# Substitutions in a minibinder against a DUF427 protein

The target is a DUF427 domain-containing protein from Chloroflexota: MVKLESDSSKPKVSIEYPNITITIEFAGVVVASTSRAIKVTATGMHSEYYIPSQDIKMQFLYPMHYSIWSKDNGKVTFWTLRIRGREAEAAAWSYFNPSPACRVIKDYISFEPISVDKYSLSA

The starting design is a 77-residue minibinder: SEEIARKGQAFLDELQPTFDQLKQLPGILHDPELKKELEEQYKDLLEKHGISIDELREYVDENLRIVSKWVERRMVN

A model of the two together, with the target as the first chain:
Amino acid sequence: MVKLESDSSKPKVSIEYPNITITIEFAGVVVASTSRAIKVTATGMHSEYYIPSQDIKMQFLYPMHYSIWSKDNGKVTFWTLRIRGREAEAAAWSYFNPSPACRVIKDYISFEPISVDKYSLSA
Amino acid sequence: SEEIARKGQAFLDELQPTFDQLKQLPGILHDPELKKELEEQYKDLLEKHGISIDELREYVDENLRIVSKWVERRMVN
């Protein structure tokens, strides 16, 4: 018999509102530019920046139908970035129903730095 | 296809597998005896979502590699 089940745990998470501008470029296009990014750091993980969709050229983001269940923040949606015939598969992700501690990033989008042409932070 | 991906994800959403459990699916789905056991164990759920066991295998194979890289990249070494 094959069993596929899940369980849950509670890692510690810090939320910061840094005073920076993030610019993301792909295929010669500024895909995202924001001064409203939220910095999230979970224990044992790299810090990540979450960008509101209002600051992203969403016409270039295509949701993948594959999702995984994150123990701490629920369902993770992945996005493929496609511009001018170039494609970066699963270059971004978002949380549909994050834990209460991370509710502020619901539907915000984080980009994988190595999947884009430029990922710039400036004060 | 988009239809297969939607049905495959709906099936997996009911199981809510952890990433480690999801990583086991390709090995199970590529073993004839284990695949048959899984198909019989979840026969009603497969019918509910309109997806065959072979379609589920294809969906899992195509998408798991991306998720594996994503998980590894997020962790501090």

The site includes the target's N-terminal tail (Val2, Leu4), a loop running from Met64 to Trp69, a nonpolar patch on its strands (Val76, Phe78, Trp93), and a loop around His46 that leads to the acidic Glu48. All structures and effects on binding here are computed predictions, not measurements.

Each trial changes one binder residue in the current lead, the best design so far. Target residues are always marked as such; all others belong to the binder.

## Trial 1

Is a variant with asparagine in place of Leu25 worth synthesizing for tighter binding?

Result: No, it is predicted to bind worse. Leu25, in helix 2, rests against target Leu4, a nonpolar partner that a polar amide probably suits poorly. The variant cannot be placed reliably on the target, so its new contacts are unknown.

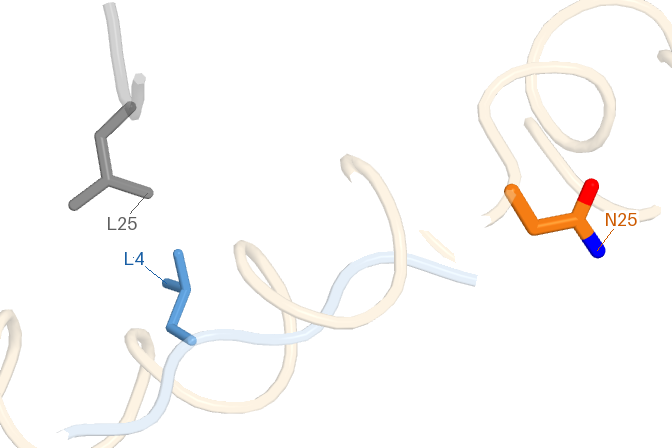
Asparagine in place of Leu25, overlaid on the earlier design's pose near target Leu4, with the old side chain gray, the new one orange and the target blue. Throughout, dashed lines are the polar contacts of just the one model drawn; only those that persist from model to model count as bonds in the text.

## Trial 2

Would leucine in place of Asn63 improve on the current lead?

Result: Yes, a large predicted improvement, and this variant becomes the current lead. Both side chains sit against target Tyr66 from helix 4, but leucine presumably makes a better nonpolar partner for the ring. Ala5 also gains contact with target Tyr66, and Ile66 with target Phe78, while Gln9 lets go of target Ser67 and Thr18 of target Lys71.

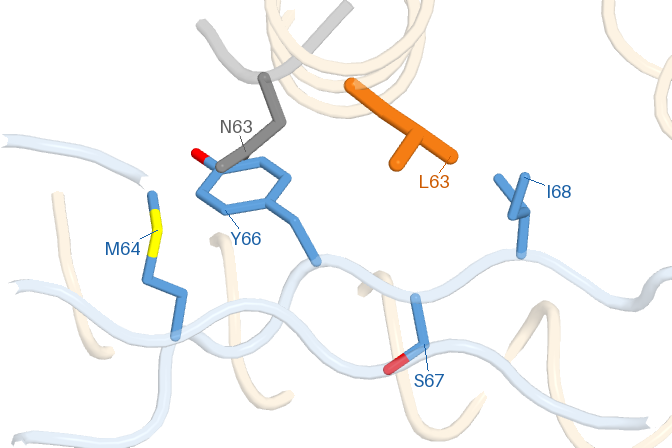
Leucine in place of Asn63, with target Met64, Tyr66, Ser67 and Ile68.

## Trial 3

Would you expect alanine in place of Leu63 to loosen the binder's hold?

Result: Yes, the modelled hold loosens. Alanine still touches target Tyr66, but its lone methyl group probably fills less of the space. Tyr59 loses a hydrogen bond to the backbone of target His65 and Ile66 leaves target Phe78, although Gln9 regains target Ser67.

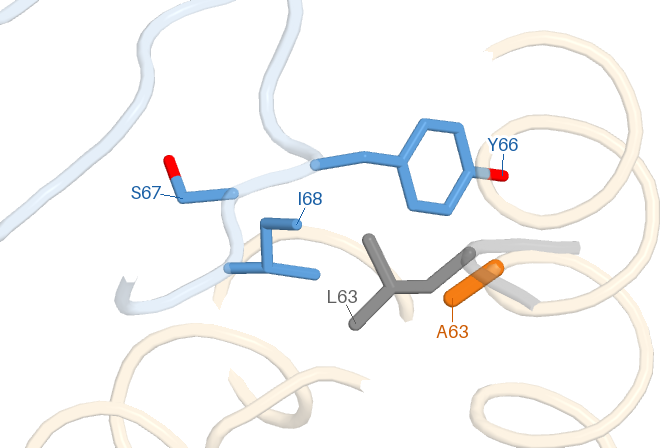
Alanine in place of Leu63, with target Tyr66, Ser67 and Ile68.

## Trial 4

Is valine in place of Ile66 likely to make the binder stickier?

Result: No, it is predicted to be less sticky. Ile66, in helix 4, contacts target Tyr66 and Phe78. Valine keeps the first but trades the second for target Met64 and Glu89. Being a carbon shorter, it may be unable to span both aromatic rings.

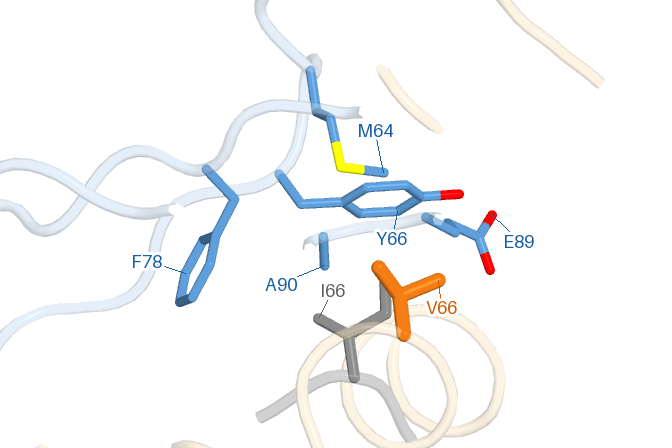
Valine in place of Ile66, with target Met64, Tyr66, Phe78 and Glu89.

## Trial 5

Does valine in place of Leu63 favor binding or disfavor it?

Result: It disfavors binding in the prediction. Contact with target Tyr66 survives, but Ala5 leaves that ring, Tyr59 loses its bond to target His65, and Asp13 its salt bridge to target Lys75. Together with the alanine result, this suggests that position 63 needs leucine's reach and shape as well as nonpolar character.

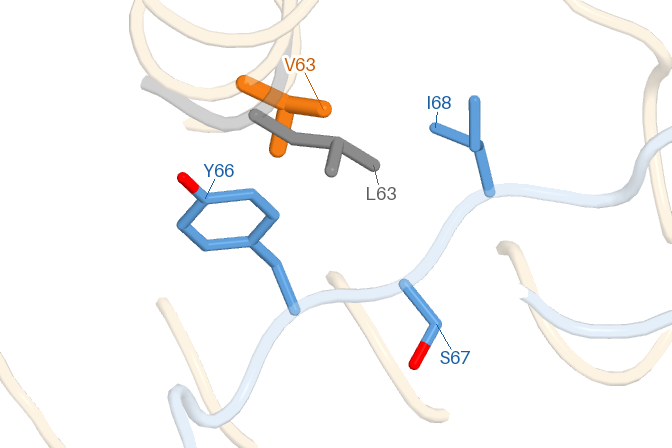
Valine in place of Leu63, with target Tyr66, Ser67 and Ile68.

## Trial 6

If the goal is tighter binding, is lysine in place of Arg74 worth making?

Result: No, weaker binding is expected. At the end of helix 4, lysine preserves both the backbone hydrogen bond to target His46 and the salt bridge to target Glu48. It loses arginine's close packing against that glutamate, so the broad, flat guanidinium group may offer more than charge. Contacts also rearrange around target His65, where Glu2 gains a hydrogen bond and Tyr59 loses one.

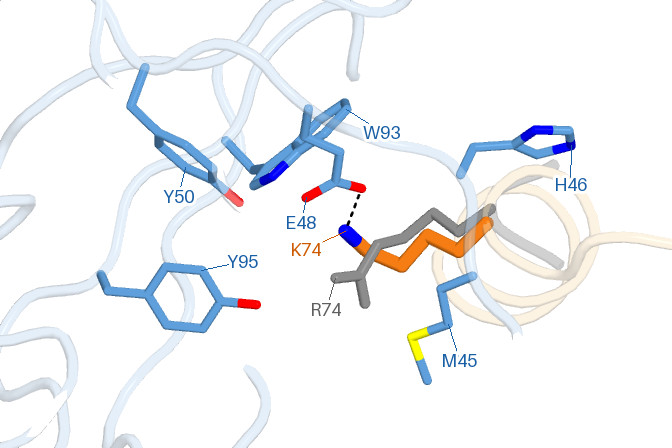
Lysine in place of Arg74, with target Met45, His46, Glu48 and Tyr95.

## Trial 7

Would switching to valine in place of Lys23 give a better binder?

Result: No, it is computed to be a lateral change, and it is not carried forward. Neither side chain at this helix 2 position touches the target consistently, which may explain the tolerance. Trp70 picks up target Ile68 without evident benefit.

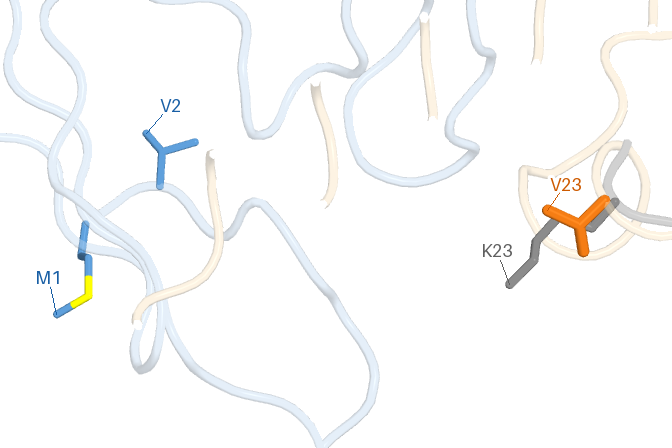
Valine in place of Lys23, with target Met1 and Val2.

## Trial 8

Should methionine in place of Trp70 loosen the binder's grip?

Result: Yes, the predicted grip is far weaker. From helix 4, tryptophan covers target Val76, Phe78 and Trp93. Methionine keeps only the last of these and adds target Glu112. The binder also shifts on the target, with Ala5, Arg6 and Gln9 losing contacts at target His65 and Tyr66. A thin, flexible chain apparently cannot replace a broad ring on this patch.

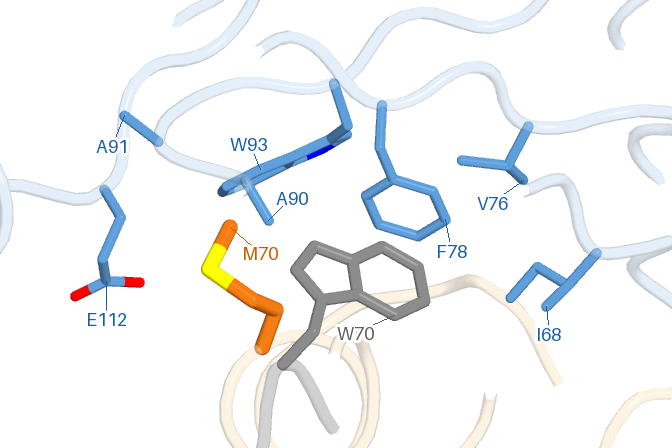
Methionine in place of Trp70, with target Val76, Phe78, Trp93 and Glu112.

## Trial 9

Is the binder likely to be stickier with glutamine in place of Met75?

Result: No, predicted binding is about the same, so methionine stays. In the C-terminal loop, either residue lies against target Met45 and hydrogen-bonds to target His46. That bond uses the binder's backbone, which probably makes the side chain less important.

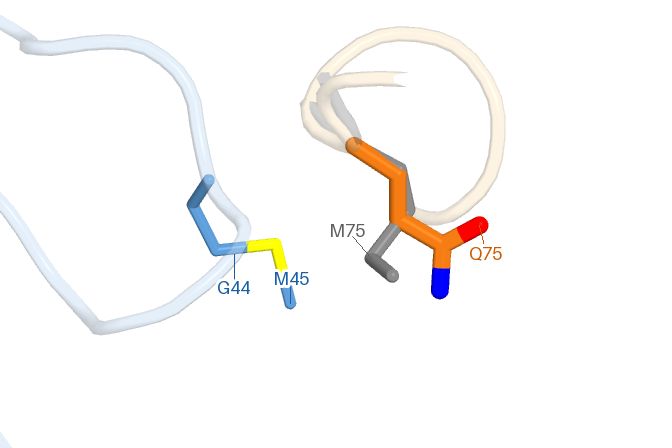
Glutamine in place of Met75, with target Gly44 and Met45.

## Trial 10

Does lysine in place of Glu62 help binding or hinder it?

Result: Neither, by the prediction, and the current lead stands. Both residues touch target Tyr66 from helix 4. Lysine turns a close approach of like charges into a salt bridge with target Glu89, but Arg65 loses its own bridge to that residue. The gain and loss may cancel.

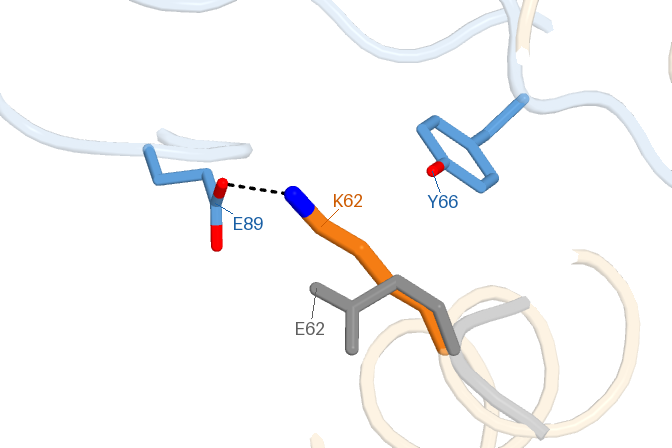
Lysine in place of Glu62, with target Tyr66 and Glu89.

## Trial 11

Does alanine in place of Leu12 merit synthesis as a tighter binder?

Result: Yes, it is predicted to bind better and becomes the current lead. Leu12, in helix 1, only grazes target Trp69, whereas alanine settles against it. Pro17 gains a backbone hydrogen bond with the same tryptophan, although Arg74 loses its packing against target Glu48. The smaller side chain may let this part of the binder seat more closely.

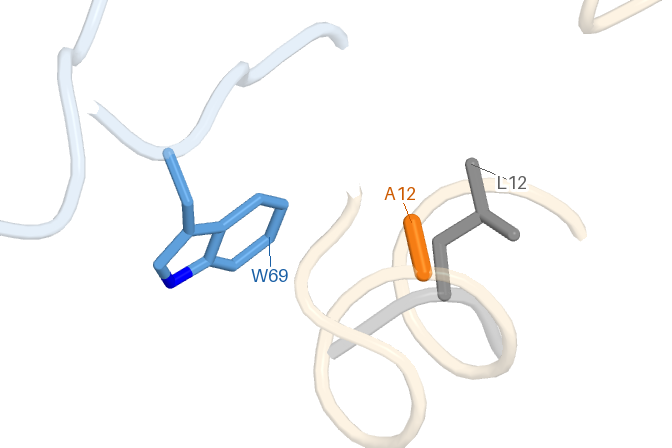
Alanine in place of Leu12, with target Trp69.

## Trial 12

Would phenylalanine in place of Leu34 be an advance on the current lead?

Result: No, it is a predicted setback. Leu34, in helix 3, brushes target Val2, while the larger ring finds no lasting contact. Ala5 loses target His65, and Pro17 its bond to target Trp69. The added bulk may disturb the binder's own packing, though the contacts do not establish this.

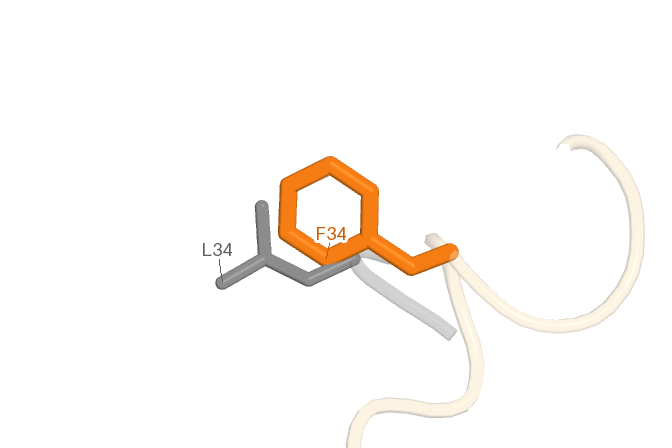
Phenylalanine in place of Leu34, with no target residue close enough to be drawn.

## Trial 13

Would you expect a looser hold with serine in place of Leu25?

Result: Yes, the computed hold is much looser. Serine gives up the contact with target Leu4, and Ala12 and Asp13 come away from target Trp69. Since asparagine also fares poorly here, the target's tail seems to need a sizeable nonpolar partner at this position.

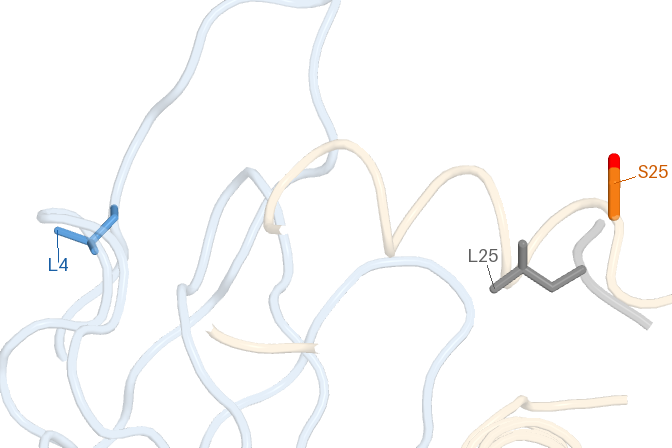
Serine in place of Leu25, with target Leu4.

## Trial 14

Is leucine in place of Tyr59 likely to add stickiness?

Result: No, the variant is predicted to be far less sticky. Leucine still meets target Tyr66 from helix 4, but the hydrogen bond to the backbone of target His65 is gone. So are Gln9's bond to target Ser67 and Ile66's contact with target Phe78. Tyrosine's ring and hydroxyl together probably help align the binder along this loop.

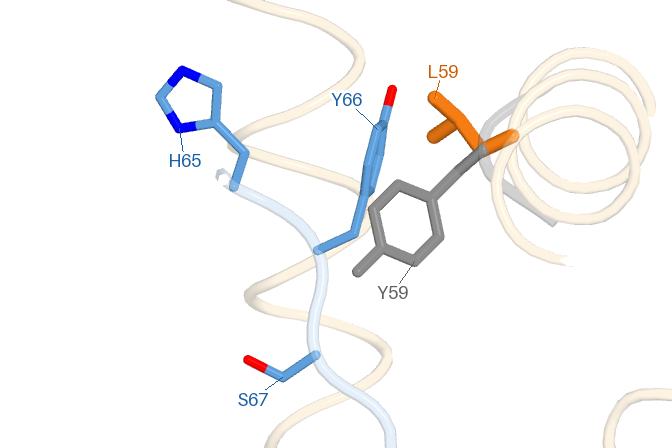
Leucine in place of Tyr59, with target His65, Tyr66 and Ser67.

## Trial 15

Is binding favored or disfavored by glycine in place of Phe19?

Result: Disfavored, according to the prediction. Phe19, in helix 2, only skims target Ile68 and Trp69. Glycine makes no consistent contact, and nearby Pro17 loses its backbone bond to target Trp69. Glycine's flexibility may unsettle the helix and the loop before it.

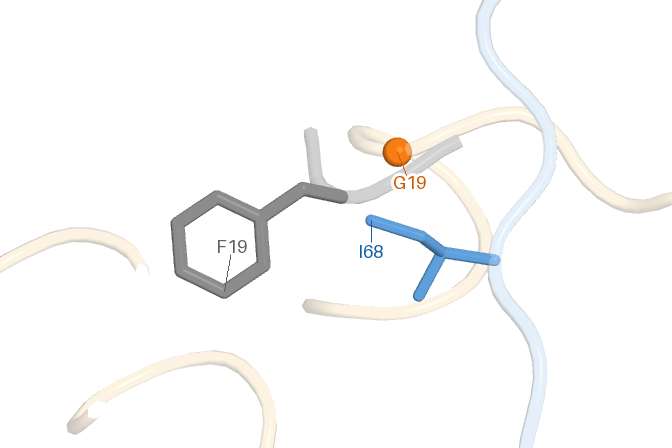
Glycine in place of Phe19, with target Ile68.

## Trial 16

Is glutamate in place of His49 worth synthesizing for stronger binding?

Result: Yes, better binding is expected, and the variant becomes the current lead. Neither residue at this helix 3 position has a stable contact with the target. Thr18 gains a hydrogen bond to target Ser6, but the contacts offer no direct explanation for the improvement.

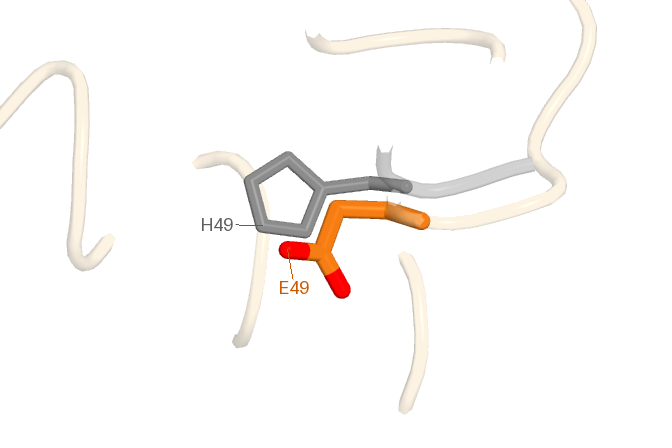
Glutamate in place of His49, with no target residue close enough to be drawn.

## What this target wants from a binder

The best design overall carries leucine in place of Asn63, alanine in place of Leu12 and glutamate in place of His49. It is predicted to bind far better than the starting design, and its interface is modelled with confidence.

Its sequence is: SEEIARKGQAFADELQPTFDQLKQLPGILHDPELKKELEEQYKDLLEKEGISIDELREYVDELLRIVSKWVERRMVN

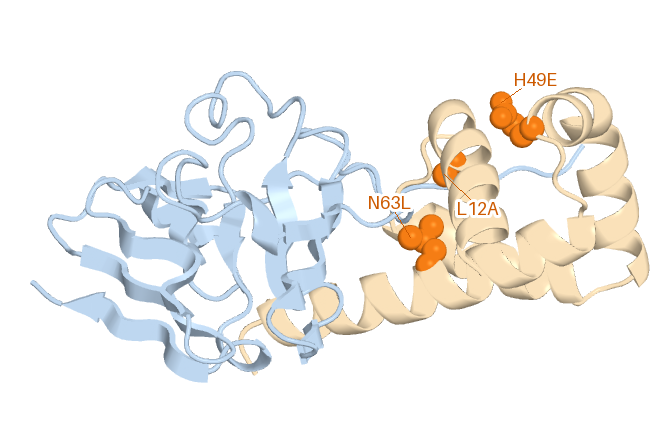
The whole final complex, with the target pale blue, the binder pale orange and the side chains that differ from the start as orange spheres.

The predictions favor a well-fitted nonpolar face on helix 4. Around target Tyr66, that means leucine at binder position 63, isoleucine at 66, and a tyrosine at 59 that also hydrogen-bonds to the target backbone. They favor tryptophan at 70 over target Val76, Phe78 and Trp93, and arginine at 74 against target Glu48. Elsewhere, they prefer leucine at 25 for target Leu4, a small alanine at 12 for target Trp69 and, for unclear reasons, glutamate at 49.

They argue against polar side chains at 25 or 63, smaller ones at 59, 63, 66 or 70, lysine at 74, glycine at 19 and phenylalanine at 34. The substitutions tried at 23, 62 and 75 make little predicted difference, even the one that forms a new salt bridge.